The target was a DUF2924 domain-containing protein from Rhodobacterales, possibly a single domain of it, and the binder was a 125-residue nanobody. Nothing here was made or assayed: all structures and binding outcomes are computed predictions.

Target sequence: MLEKDSGKKPRPTCPALKPGGRLLREWNGVTHVVDVTEDGFTWNSRSCRSLSAIAREITGAHWSGPRFFGLTGKGAK

Starting nanobody, numbered sequentially rather than by an antibody scheme: QVQLVESGGGLVQAGGSLRLACIASGRISSNYSMAWFRQAPGKEREFVAAILLSLGVSYYGESVKGRFTISRDNAKNTVYLQMNRLKPEDTAVYFCAALNTSSLYDVVEENADFWGQGTQVTVSS

Modelled complex:
């Protein structure tokens, strides 16, 4: 168990996990748009299952997709 | 302590635009996120958009994506919400919040350290 849950109230649903949301990240003067879907993500009009693959195509380097898009620390709270 | 002050609200016809500003009265750490929430009469407060100050990544709810843009101006210690193609359903009090997190997973209202007083946006049909 990562956290002892004693007496805590339920947290609201995190908006970053809901299908239908949209991420924007600027890189080298270009704004990149990623839509969150039920099964993954949409980027450049294509379905993708991996934020890391998207981040690699954007930057030309190996990046953690979740870190690149600010989706780290899931479930820590 | 940091105080947040919203401005730019008002009455606008459907299809119009407004730009909200959230001005902080002190330095906010780059580990913070800034977010906009809104509350219409008789409804629960709803997430609108957020920006991570460290990464510059922004995130938008489904109802506003493609129409609203969150941005920041570090020189003025200000975060903006540009609202385009406004609909009557966008009518609400809009609140600015500062949250001590650099993860979008933690951008929820109970994690906000600071809130603005709210600014009314009314979109007439």
């Amino acid at each position: 168990m990562l956290e002892k849950d004693s007496g805590k109230k339920p947290r609201p649903t995190c908006p970053a996990l809901k299908p239908g949301g949209r991420l924007l990240r600027e890189w080298n003067g270009v704004t990149h748009v990623v839509d969150v879907t039920e099964d993954g993500f949409t980027w450049n009009s294509r379905s993708c299952r991996s934020l890391s693959a998207i981040a690699r195509e954007i930057t030309g380097a190996h990046w953690s997709g979740p870190r690149f898009f600010g989706l780290t620390g899931k479930g820590a709270k | 302590q940091v105080q947040l002050v919203e401005s730019g609200g008002g009455l606008v016809q459907a299809g119009g635009s407004l730009r909200l500003a959230c001005i902080a009265s002190g330095r906010i750490s780059s580990n913070y996120s800034m977010a906009w929430f809104r509350q219409a009469p008789g409804k629960e407060r709803e997430f609108v958009a957020a920006i991570l100050l460290s990464l510059g990544v922004s995130y938008y709810g489904e109802s506003v994506k493609g129409r609203f843009t969150i941005s920041r101006d570090n020189a003025k210690n200000t975060v903006y919400l540009q609202m385009n193609r406004l609909k009557p359903e966008d009518t609400a009090v809009y609140f600015c919040a500062a949250l001590n997190t650099s993860s979008l997973y933690d951008v929820v209202e109970e994690n906000a350290d600071f809130w603005g007083q709210g600014t009314q946006v009314t979109v007439s049909s």

The site on the target comprised a loop at P12–P19, a strand at G20–R25 with nearby D35, and a helical stretch at R67–F69 leading into another loop. The nanobody's CDR2 and adjoining framework lay along the strand, while CDR3 met both loops. Each design was built on the baseline, the best binder up to that point.

## Design 1: S58->A

Applied to the baseline, S58->A was predicted to disfavor binding. This CDR2 residue kept its backbone hydrogen bond to target L24, and binder F47 and Y59 added contacts with target A16 and L17. The contacts did not explain the decline, and the baseline stood.

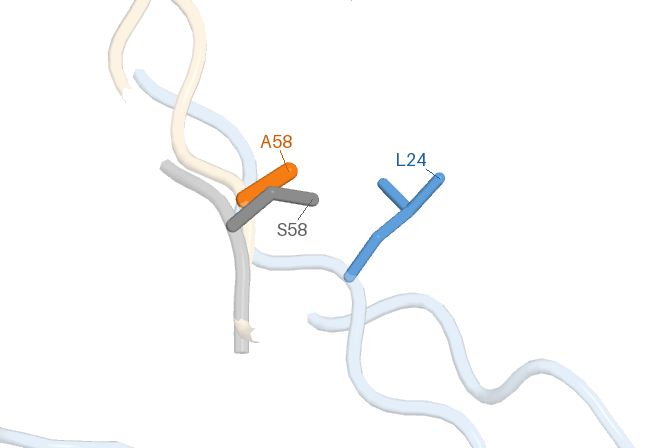
S58->A beside target L24, with the old side chain gray, the new one orange and target residues blue. These views use one predicted model apiece and draw its polar contacts as dashes; the text goes by what most predictions agree on, which may be fewer bonds.

## Design 2: L104->Y

I'd call L104->Y a heavy loser for predicted binding. In CDR3, the leucine had rested against target L71 and made a backbone hydrogen bond to target G70. With tyrosine no reliable binding arrangement emerged, perhaps because the ring was too bulky for that spot.

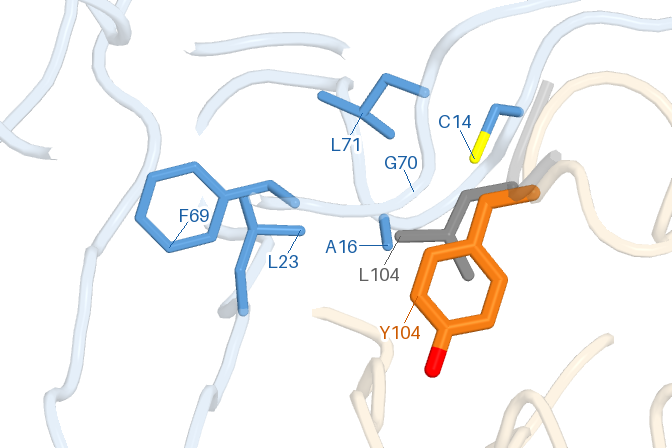
L104->Y with target residues including F69, G70 and L71.

## Design 3: L104->V

Following L104->V, the binder was expected to bind more weakly. Valine retained the contacts with target G70 and L71 and also touched C14 and L17. However, binder Y59 came away from target G21 and R22, and binder Y105 from target C14. The shorter side chain may have reseated the interface at its neighbors' expense.

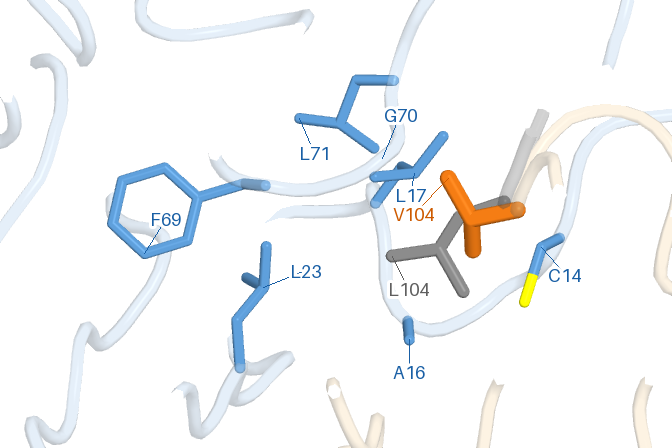
L104->V with target residues including C14, L17, G70 and L71.

## Design 4: L104->I

For L104->I, the predicted outcome was a loss of affinity. Isoleucine preserved both of leucine's contacts, but binder S103 lost its hydrogen bond to the backbone of target T72. Like valine, isoleucine branches next to the backbone, a shape that may have suited this loop less well. Leucine stayed.

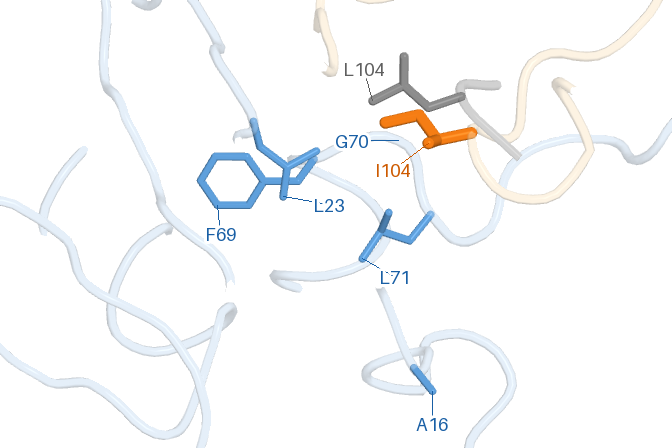
L104->I with target residues including F69, G70 and L71.

## Design 5: V57->W

With V57->W, computed affinity fell far below the baseline. This CDR2 valine had nestled against target R25 and F69, whereas the tryptophan variant could not be docked with confidence. Its fused rings may have been too broad to fit between strand and helix.

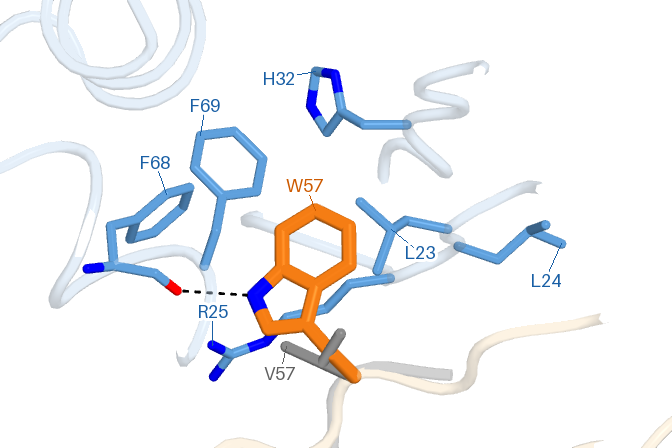
V57->W with target residues including R25, F68 and F69.

## Design 6: D106->I

Applied to the baseline, D106->I strongly disfavored binding in the prediction. The CDR3 aspartate had no persistent target contact, yet replacing it left no dependable complex. Contacts could not account for this; an acidic group may have supported the loop or complemented the target's lysine-bearing tail.

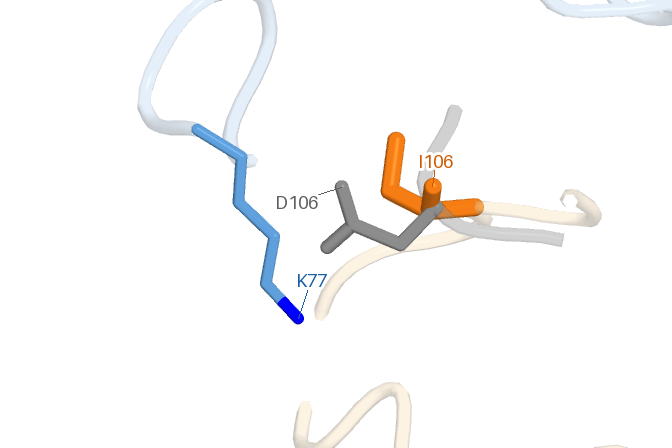
D106->I, overlaid on the earlier design's pose, with target K77.

## Design 7: V108->I

I'd call V108->I neutral for predicted binding. The CDR3 valine only grazed target P12–P15, and isoleucine brushed much the same stretch, while binder Y105 lost touch with target K74. An extra carbon at this edge apparently offered little, and valine was retained.

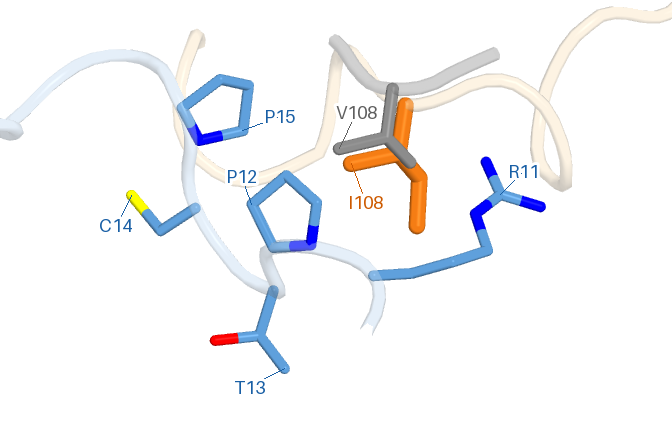
V108->I beside target R11 through P15.

## Design 8: V108->P

Following V108->P, modelled binding was weaker. Proline made no lasting target contact. Binder L104 lost its packing against target L71, binder Y105 left target C14, and binder S103 switched its hydrogen bond from target T72 to L71. Proline's constrained backbone probably reshaped CDR3.

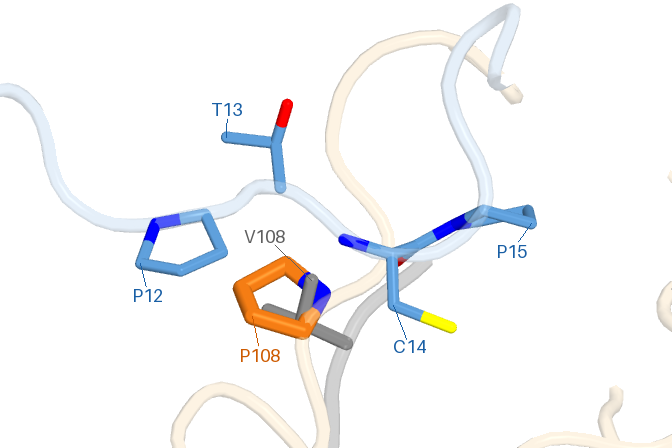
V108->P beside target P12 through P15.

## Design 9: S58->Y

For S58->Y, the prediction was no real change in affinity. Tyrosine kept the backbone bond to target L24 and leaned on that residue too. Binder G56 gained a backbone hydrogen bond with target E26, but binder V57 lost contact with target R25. These changes may have cancelled out, and serine remained.

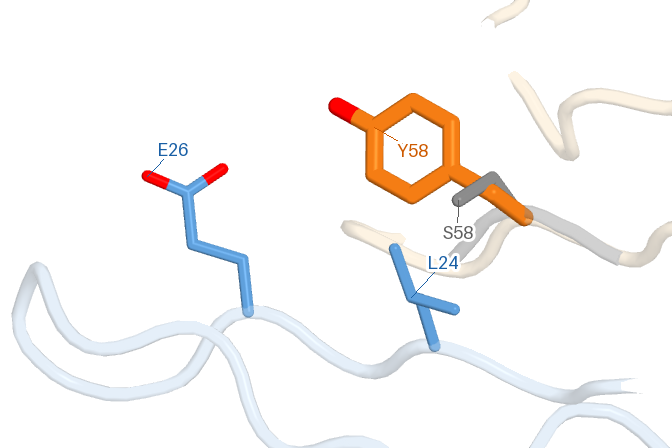
S58->Y with target L24 and E26.

## Design 10: V57->I

With V57->I, predicted affinity decreased relative to the baseline. Isoleucine met target R25 and F69 just as valine had. Binder Y105 lost target K74, but that had also happened in the neutral V108->I design, so the contacts gave no clear reason.

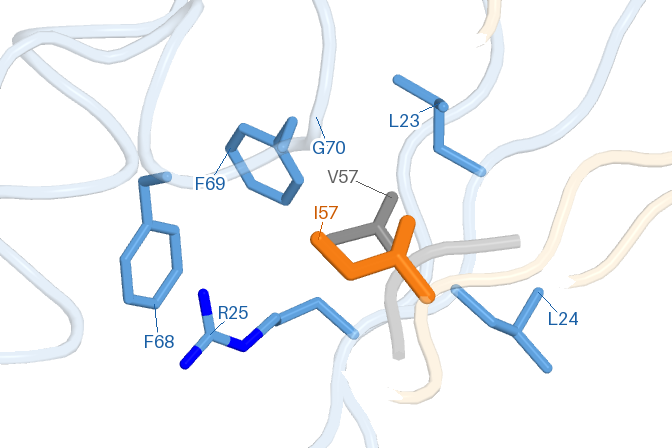
V57->I with target residues including R25, F69 and G70.

## Design 11: D106->E

Applied to the baseline, D106->E was computed to be about binding-neutral. Glutamate reached just far enough to skim target K74. It was not adopted, but set beside the isoleucine result, it suggested that charge or polarity mattered here more than exact length.

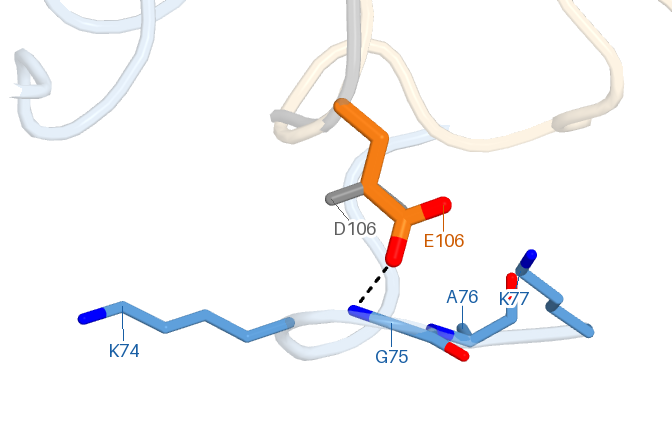
D106->E with target K74 through K77, the old binder overlaid on the new pose.

## Design 12: L104->G

I'd call L104->G a major loser for expected binding. No convincing complex formed. Glycine removed the side chain that had contacted target L71 and probably loosened the backbone that bonded to target G70. Smaller, larger and differently branched residues had now all fallen short of leucine, implying a close shape requirement.

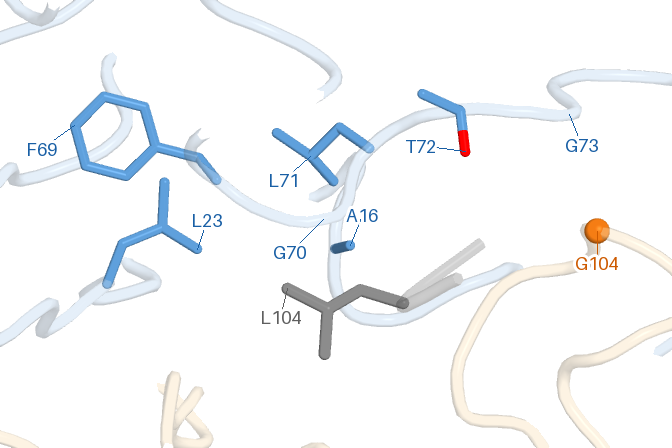
L104->G, overlaid on the earlier design's pose, with target residues including G70, L71 and T72.

## Design 13: L52->Y

Following L52->Y, the binder was predicted to bind far more weakly, and its placement became uncertain. This CDR2 leucine had sat against target G70. Glycine lets a partner approach the backbone closely, which may have left too little room for a rigid ring.

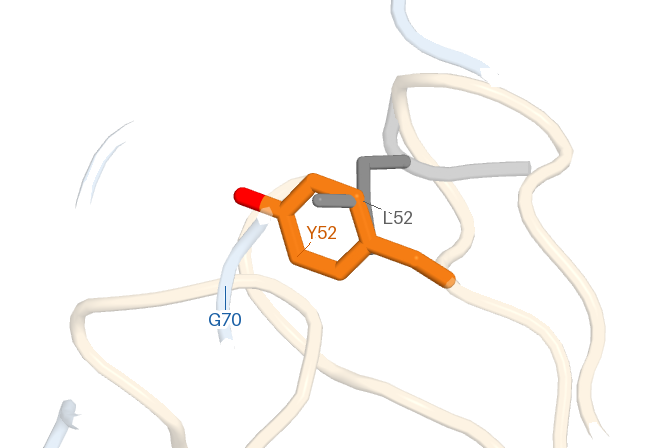
L52->Y beside target G70.

## Design 14: Y105->L

For Y105->L, the predicted outcome was a gain of affinity. The CDR3 tyrosine had touched target C14, L17, L71 and K74; leucine kept the first three and dropped the lysine. A smaller, wholly nonpolar side chain plausibly fitted that hydrophobic cluster better. This design became the baseline.

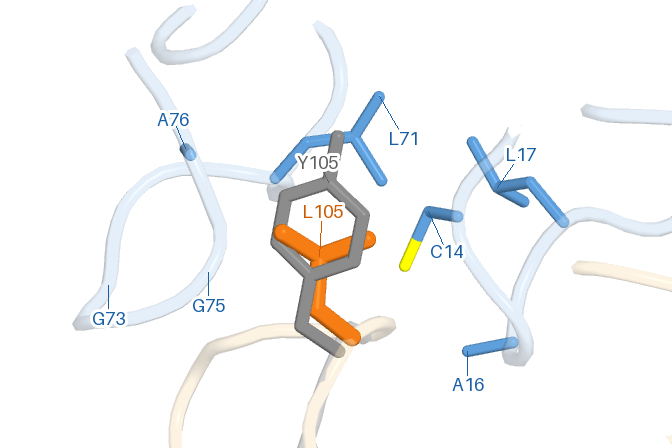
Y105->L with target residues including C14, L17 and L71.

## Design 15: V57->Y

With V57->Y, modelled affinity roughly matched the new baseline. Tyrosine kept target R25 and F69, added a hydrogen bond to R25 and reached G70. Binder T101 and S102 hydrogen-bonded to the backbone of target K74, and T101 met target A76, while binder Y59 lost target A16. Size alone therefore did not explain position 57, where isoleucine had fared worse. The added contacts brought no net benefit, and valine stayed.

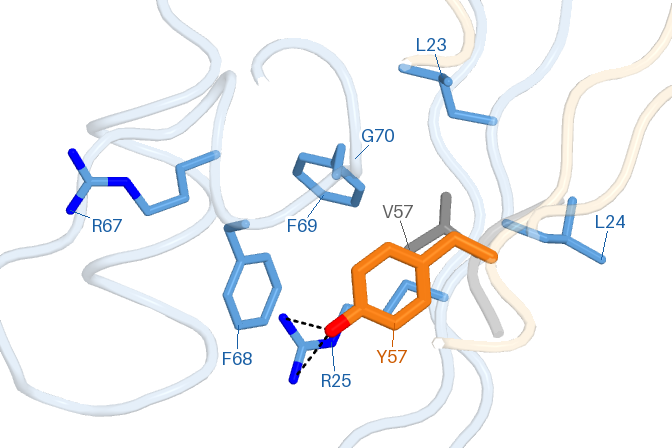
V57->Y with target residues including R25, F69 and G70.

## Design 16: Y59->E

Applied to the baseline, Y59->E was predicted to disfavor binding severely. This CDR2 tyrosine had hydrogen-bonded to the backbone of target A16 and K18 and lain against A16, G21, R22 and L23. Glutamate yielded no trustworthy pose. It probably could not replace the ring's broad packing, and burying its charge would have been costly.

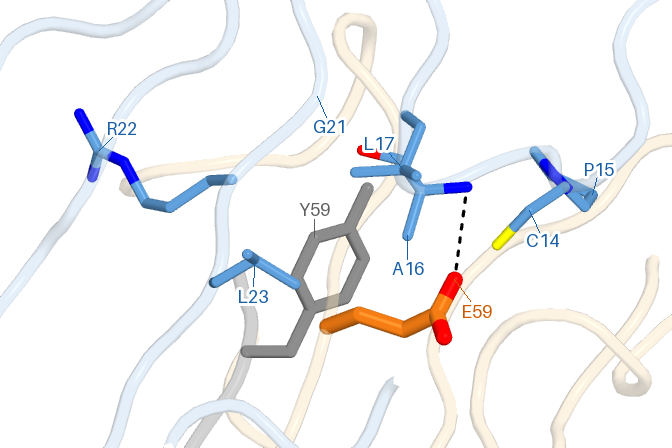
Y59->E with target residues including A16, G21, R22 and L23.

## Design 17: N31->D

I'd call N31->D a winner for predicted binding. The CDR1 asparagine had made no consistent contact, and aspartate only just reached target K74. Binder T101 and S102 gained hydrogen bonds to the K74 backbone, and T101 settled against target A76. Those contacts had also appeared with the neutral V57->Y, so attraction between the new negative charge and the target's basic tail may have contributed. The substitution was carried into the baseline.

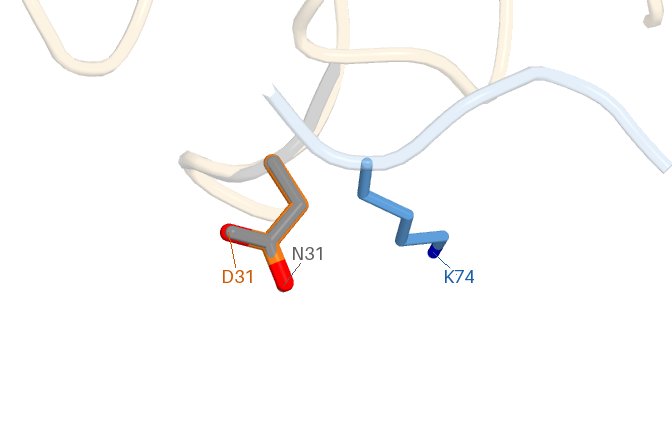
N31->D with target K74, the old binder overlaid on the new pose.

## Design 18: T101->N

Following T101->N, computed binding was weaker. The CDR3 threonine had hydrogen-bonded to the backbone of target K74 and contacted G75 and A76; asparagine held none of these. Binder S102 lost its backbone bond to target K74, and binder L104 its contact with target L71. Binder L105 picked up target A16 as binder Y59 lost it. Threonine's compact pairing of hydroxyl and methyl probably helped hold the tail, and it was kept.

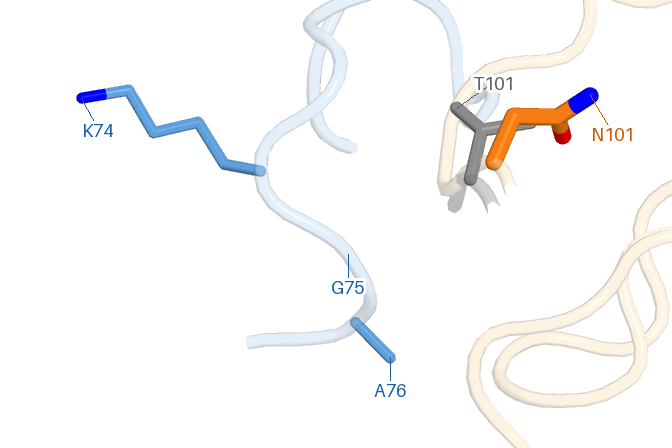
T101->N with target K74, G75 and A76.

## The final design and the target's preferences

The best design was Y105->L + N31->D. It was predicted to bind better than the starting nanobody, with moderate confidence in its interface.

Final sequence: QVQLVESGGGLVQAGGSLRLACIASGRISSDYSMAWFRQAPGKEREFVAAILLSLGVSYYGESVKGRFTISRDNAKNTVYLQMNRLKPEDTAVYFCAALNTSSLLDVVEENADFWGQGTQVTVSS

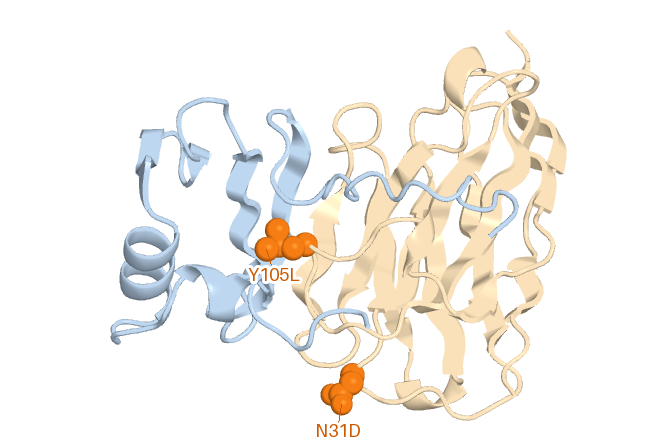
The whole final complex, with the target pale blue, the binder pale orange and side chains that differ from the start as orange spheres.

Along the target's strand, the predictions favored keeping binder Y59, whose ring packed broadly and whose hydrogen bonds reached the adjacent loop. Binder S58 and Y60 paired with the backbone of target L24 and R22, and binder K65 formed a salt bridge with target D35, though positions 60 and 65 were never varied. Valine or tyrosine served at binder position 57, and serine or tyrosine at 58.

Around target C14, L17, G70 and L71, the predictions favored leucines at binder positions 52, 104 and 105. Toward the target's basic tail they favored polar residues on the binder: threonine at 101, aspartate at 31 and an acidic side chain at 106.

The largest predicted penalties came from tyrosine at binder positions 52 or 104, glycine at 104, tryptophan at 57, glutamate at 59 and isoleucine at 106. Also disfavored were valine or isoleucine at 104, isoleucine at 57, alanine at 58, asparagine at 101 and proline at 108.